# Nanobody replacements against a Bacillaceae helix-turn-helix domain-containing protein

Target sequence: MQIKSGNIEGFEQYSQFSSLKEFNTHMEMWLSVHKKDFSKGGLVGLKRLVRFSAKVPGVSNAKIGTILKAIHEEYHDNGISRSTFKRMIQKAIKIGIMTVHETERKNGSQSSNLYVFNRFPQSEPPKEEEMDHPKTSNLSKTNKQEINKRKEEPSVEIDHTFVSDRVPKAFVQLVKYFFSDAKTIEEYWHMVNIAAYRGDREKEKDQVLATAIESFKQLVRKLKTKAIVKKPIAYFYGILEKKFDELYFEELWEMGVRLKGQV

Starting nanobody, numbered sequentially: EVQLVESGGGLVQPGGSLRLSCAASDYTPSPNHMGWYRQAPGKGREFVAAINLDGRKLYADSVKGRFTISRDNSKNTVYLQMNSLRAEDTAVYYCAAIPDVDTLNFYWGQGTQVTVSS

The structures and binding effects described here all came from computation, and none was measured.

## Trial 1: V101Q/L104P

V101Q/L104P, in CDR3, was predicted to boost binding over the starting design, and the variant became the incumbent. Q101 kept the backbone hydrogen bond to target Y248 but gave up the valine's contact with F249. Where L104 had rested against target I89, P104 met M255. The pose shifted, and binder N52 reached target F249. Proline restricts the backbone and may have favored a useful loop shape, although neither replacement was tested alone.

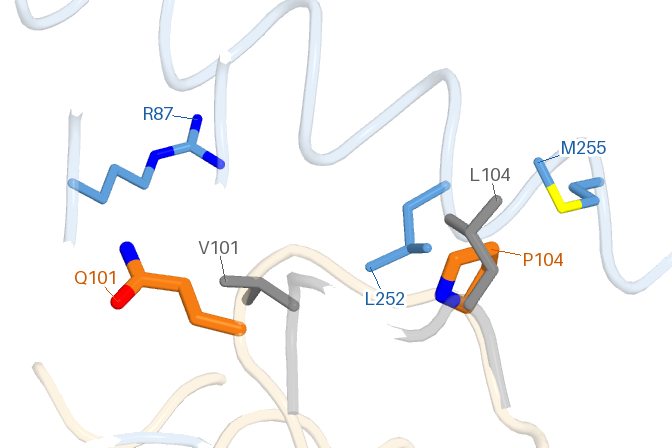
V101Q/L104P near target R87, L252 and M255, with the old binder laid onto the new pose (old side chains gray, new ones orange, target residues blue). Throughout, dashed lines are the polar contacts of just the one model drawn; the text counts only contacts that most of the models share.

## Trial 2: G35Y/R56S

G35Y/R56S brought a large predicted loss, and the incumbent stayed. No reliable pose emerged, so the explanation was tentative. G35 in CDR1 had only grazed target W253, while R56 in CDR2 had lain against target E246 and F249. A tyrosine may not have fitted the space left by glycine, and serine removed a long, positive side chain beside an acidic residue.

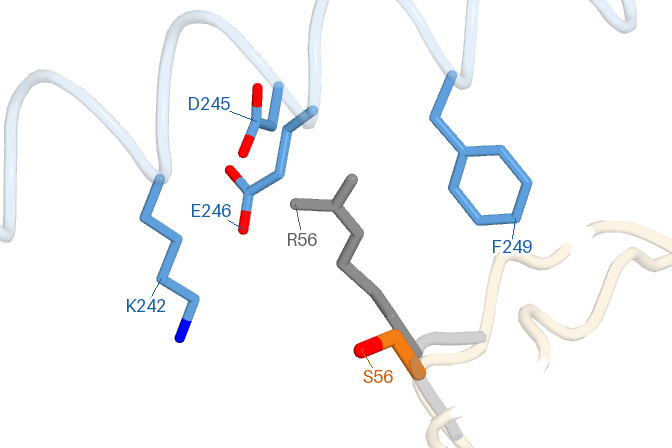
R56S near target K242, D245, E246 and F249, with the variant laid onto the earlier pose.

## Trial 3: H33S/K57T/N105I

Predicted affinity rose with H33S/K57T/N105I, which became the incumbent. In CDR1, H33 had touched target F249, L252 and W253. The smaller S33 let go of L252, kept both aromatic neighbors and added a hydrogen bond to W253. In CDR3, N105 had lacked a steady partner, whereas I105 settled against target V100, H101 and E102, a strand plausibly suited to its branched, nonpolar side chain. CDR2 position 57 only brushed target F249 before and after.

As the pose shifted, binder Y27 gained hydrogen bonds to target E102 and Q110, binder P99 met E102, and binder A50 left F249. The gain could not be assigned to a single replacement.

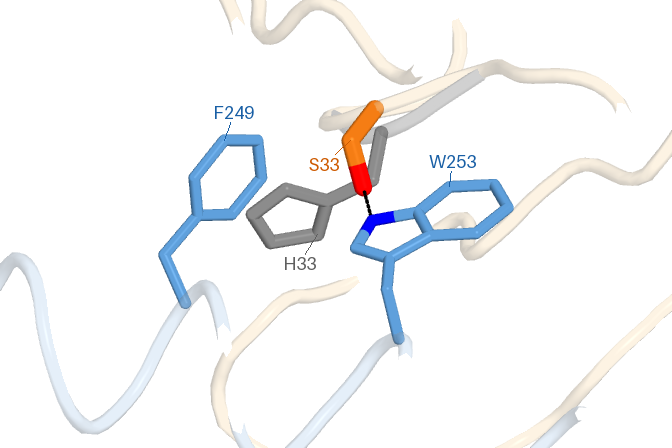
H33S beside target F249 and W253, with the old binder laid onto the new pose.

## Trial 4: M34L/N52F

The M34L/N52F variant was expected to be a much weaker binder and was set aside. Its placement on the target was uncertain. M34 in CDR1 had scarcely reached target W253, and N52 in CDR2 had leaned on target F249. Phenylalanine might have crowded that ring, or leucine might have disturbed the nanobody's core, toward which position 34 usually points.

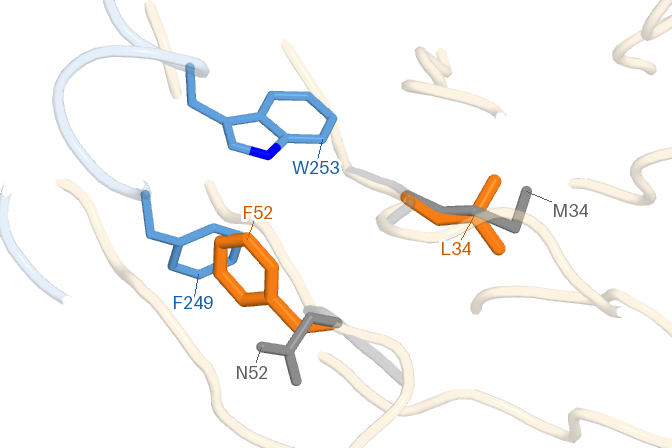
M34L/N52F near target F249 and W253, with the variant laid onto the earlier pose.

## Trial 5: T57V

T57V left predicted affinity essentially unchanged, and T57 was retained. The threonine had made only glancing contact with target F249, and valine found no consistent partner. Elsewhere, binder P104 gained target I89 while binder F106 lost M255. Exchanging a hydroxyl for a methyl apparently mattered little at this edge of the interface.

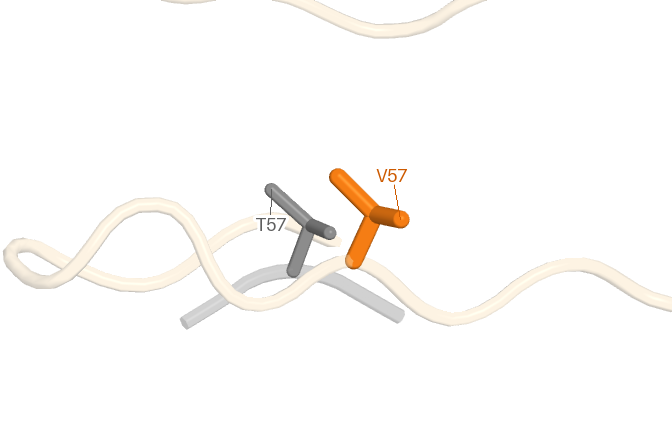
T57V, with no target residue close enough to be drawn.

## Trial 6: R56Q/I105V/F106S

Predicted affinity fell sharply with R56Q/I105V/F106S, and the incumbent stood. Q56 preserved the arginine's contacts with target E246 and F249, but CDR3 changed considerably. F106 had covered target M255, G256 and L259, while S106 held nothing steadily. V105 abandoned the target V100–E102 strand for W253 and G256.

In the shifted pose, binder Y27 and R45 lost hydrogen bonds to the target, although binder A50 regained F249. Removing an aromatic ring from a nonpolar patch seemed a likely cost, but it was not isolated.

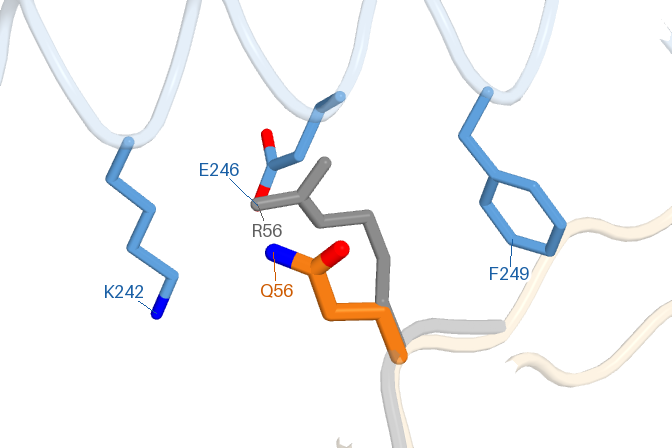
R56Q near target K242, E246 and F249, with the old binder laid onto the new pose.

## Trial 7: P104I

On its own, P104I was predicted to diminish binding greatly, so proline stayed. P104 had nestled against target I93, L252 and M255, whereas isoleucine reached only I89. Binder F106 picked up target W253, but binder Y27 lost its hydrogen bonds to E102 and Q110, and binder P99 left E102. Since isoleucine is also nonpolar, proline's value probably lay in its compact ring and its hold on the CDR3 backbone.

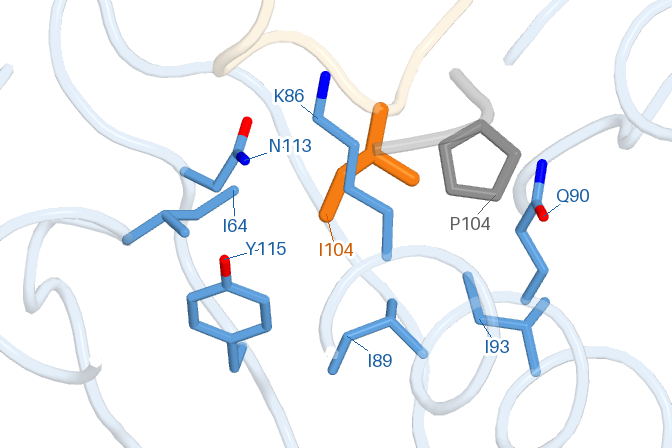
P104I among target residues including K86, I89, Q90 and I93.

## Trial 8: R56Q/L58P

Predicted binding held about level with R56Q/L58P, and neither CDR2 replacement was adopted. Q56 still touched target E246 and F249, P58 took over the leucine's contacts with target F249 and E250, and binder A50 gained F249. The positive charge at 56 therefore looked dispensable, which pointed toward the CDR3 replacements as the source of the predicted loss in trial 6.

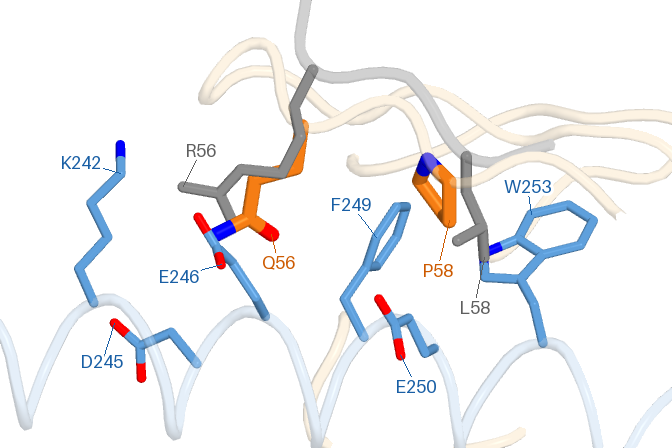
R56Q/L58P near target residues including E246, F249, E250 and W253.

## Trial 9: T103V

T103V yielded a predicted gain and became part of the incumbent. T103 in CDR3 had touched target V100 and hydrogen-bonded to N113. Valine gave up that bond but sat against both residues. The two side chains are nearly the same shape, so the site seemed to prefer a methyl to a hydroxyl, perhaps because the hydrogen bond did not repay the cost of taking a polar group out of water.

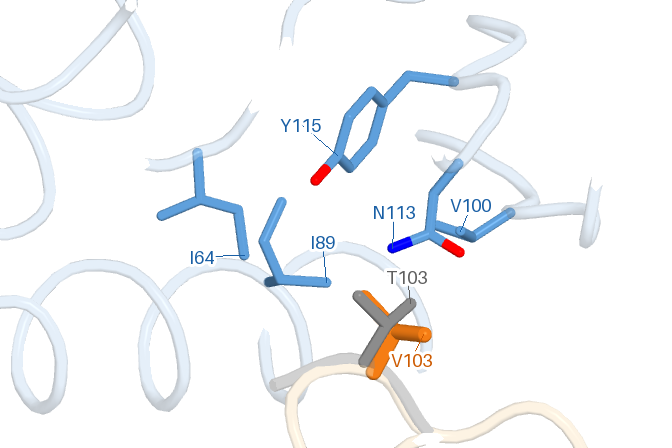
T103V among target I64, I89, V100, N113 and Y115.

## Trial 10: Y27W/N52T

With Y27W/N52T, predicted affinity was higher, and both replacements were carried forward. Y27 in CDR1 by then had no stable target contact, and neither did W27. T52 in CDR2 lay against target F249 as asparagine had, while binder R56 lost its contact with E246. These contacts did not explain the improvement.

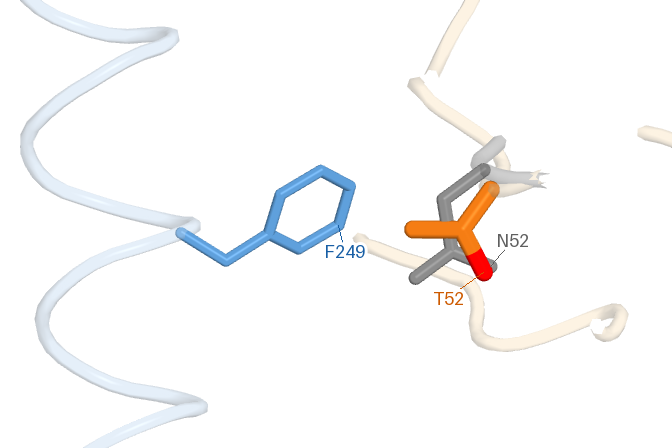
N52T beside target F249.

## Trial 11: A96M/D102N

A96M/D102N was predicted to diminish binding severely and was not kept. The variant could not be placed with confidence. In the incumbent's CDR3, A96 had sat against target W253, and D102 had touched target I64 and formed salt bridges with R82 and K86. Methionine may have crowded the tryptophan, while asparagine removed the charge that complemented the basic pair. Either could have been responsible.

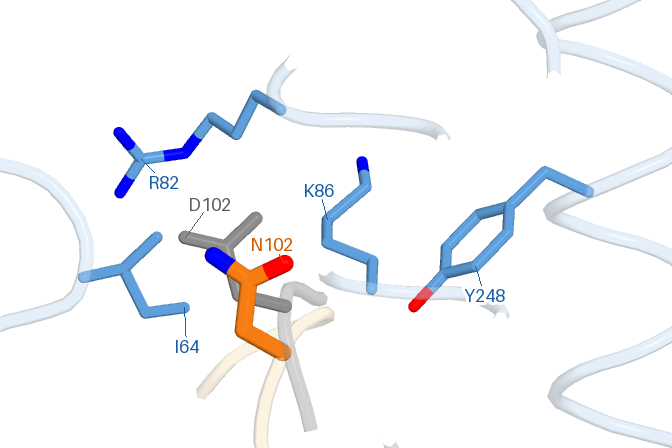
D102N near target I64, R82, K86 and Y248, with the variant laid onto the earlier pose.

## Trial 12: I98L/P99F

A large predicted loss followed I98L/P99F in CDR3, leaving the incumbent in place. L98 retained the isoleucine's contacts with target L252 and W253, but F99 lost the proline's contact with target E102. Binder D100 no longer hydrogen-bonded to target N113, and binder Q101 lost both its backbone bond to Y248 and its contact with F249. New contacts from binder A50 to F249 and P104 to L252 evidently did not compensate. The disruption along the loop suggested that P99 had helped set its shape, though I98L may have contributed.

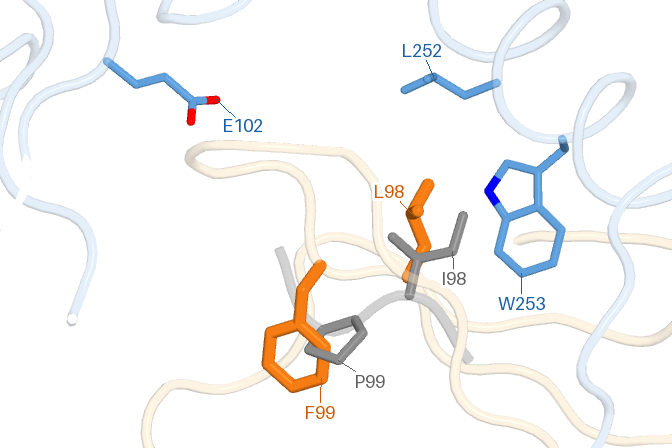
I98L/P99F near target E102, L252 and W253.

## Trial 13: L58F/D102R

Predicted affinity was far lower for L58F/D102R, which was discarded. F58 in CDR2 touched target F249 and E250, as leucine had. R102 in CDR3 left target I64, R82 and K86, instead forming a salt bridge with D245 and lying against Y248 with a backbone hydrogen bond. The pose moved, and binder P99, D100 and Q101 lost their respective contacts with target E102, N113 and L252. Charge reversal beside the basic pair was the likelier cause, consistent with trial 11, although both trials included another replacement.

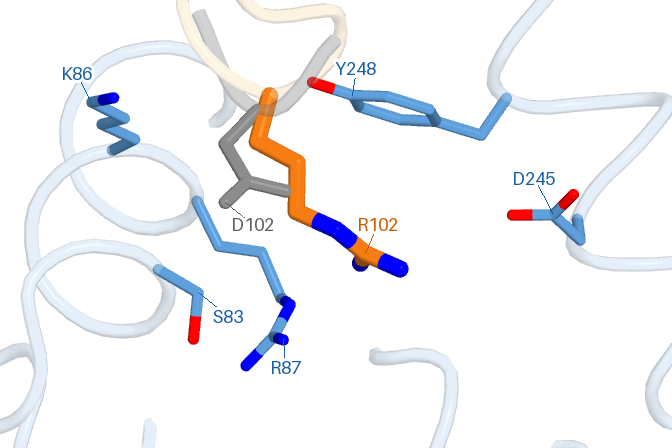
D102R near target K86, R87, D245 and Y248, with the old binder laid onto the new pose.

## Trial 14: T28V/Y107N

T28V/Y107N was expected to make a far weaker binder, and the incumbent remained. No dependable pose was found. T28 in CDR1 had merely skimmed target G108, whereas Y107 in CDR3 had hydrogen-bonded to target E102. The shorter asparagine may have been unable to reach that glutamate, but an effect of V28 could not be excluded.

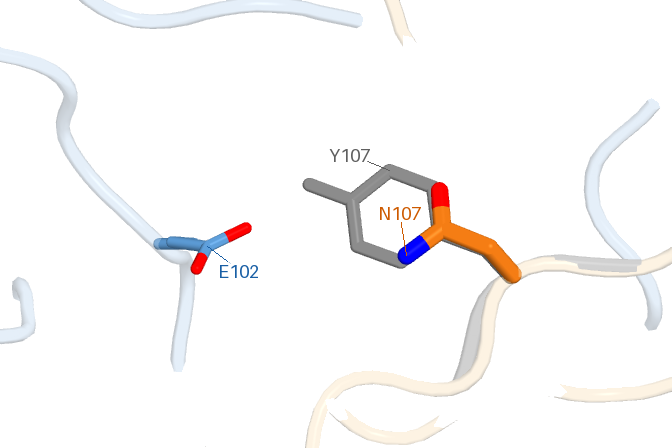
Y107N near target E102, with the variant laid onto the earlier pose.

## Trial 15: T28A/L58R/I98R

Predicted affinity fell steeply with T28A/L58R/I98R, and the variant was dropped. Its binding position was unresolved. T28 had been marginal beside target G108, but L58 had contacted target F249 and E250, and I98 had rested on target L252 and W253. Placing arginine on those largely nonpolar surfaces, especially at 98, was a plausible but unconfirmed cause.

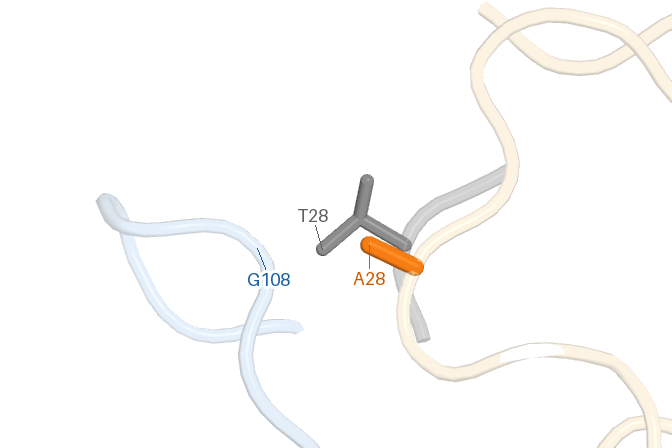
T28A near target G108, with the variant laid onto the earlier pose.

## The final design

The best design came from trial 10 and carried Y27W/H33S/N52T/K57T/V101Q/T103V/L104P/N105I. It was expected to be a much stronger binder than the start, and its interface was modelled with confidence.

Final sequence: EVQLVESGGGLVQPGGSLRLSCAASDWTPSPNSMGWYRQAPGKGREFVAAITLDGRTLYADSVKGRFTISRDNSKNTVYLQMNSLRAEDTAVYYCAAIPDQDVPIFYWGQGTQVTVSS

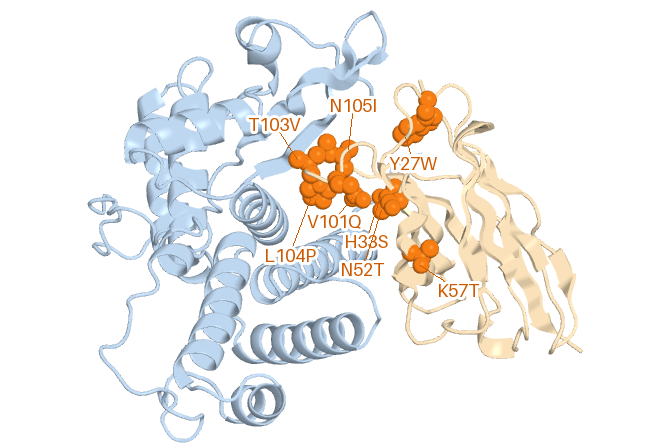
The whole final complex, with the target pale blue, the binder pale orange and side chains that differ from the start as orange spheres.

## What the predictions favor against this target

The predictions favored close, largely nonpolar coverage of the target helix bearing F249, L252 and W253. Binder Y37, F47, A50, A96 and I98 surrounded W253, with S33 hydrogen-bonding to it, while T52 and L58 met F249. An aromatic F106 covered target M255, G256 and L259.

In CDR3, the preferred pattern was proline at 104 against target I93 and M255, branched nonpolar residues at 103 and 105 along the V100 strand, and an acidic D102 facing target R82 and K86. Binder P99 sat against target E102, and hydrogen bonds joined binder D100 to N113, Q101 to Y248 and Y107 to E102. Positions 56 and 57 appeared more forgiving.

The clearest change to avoid was exchanging P104 for isoleucine. Evidence from combined replacements also argued against bulky residues at binder positions 35, 52, 96 and 99, loss of the negative charge at 102, arginine at 98, and small polar residues in place of F106 or Y107.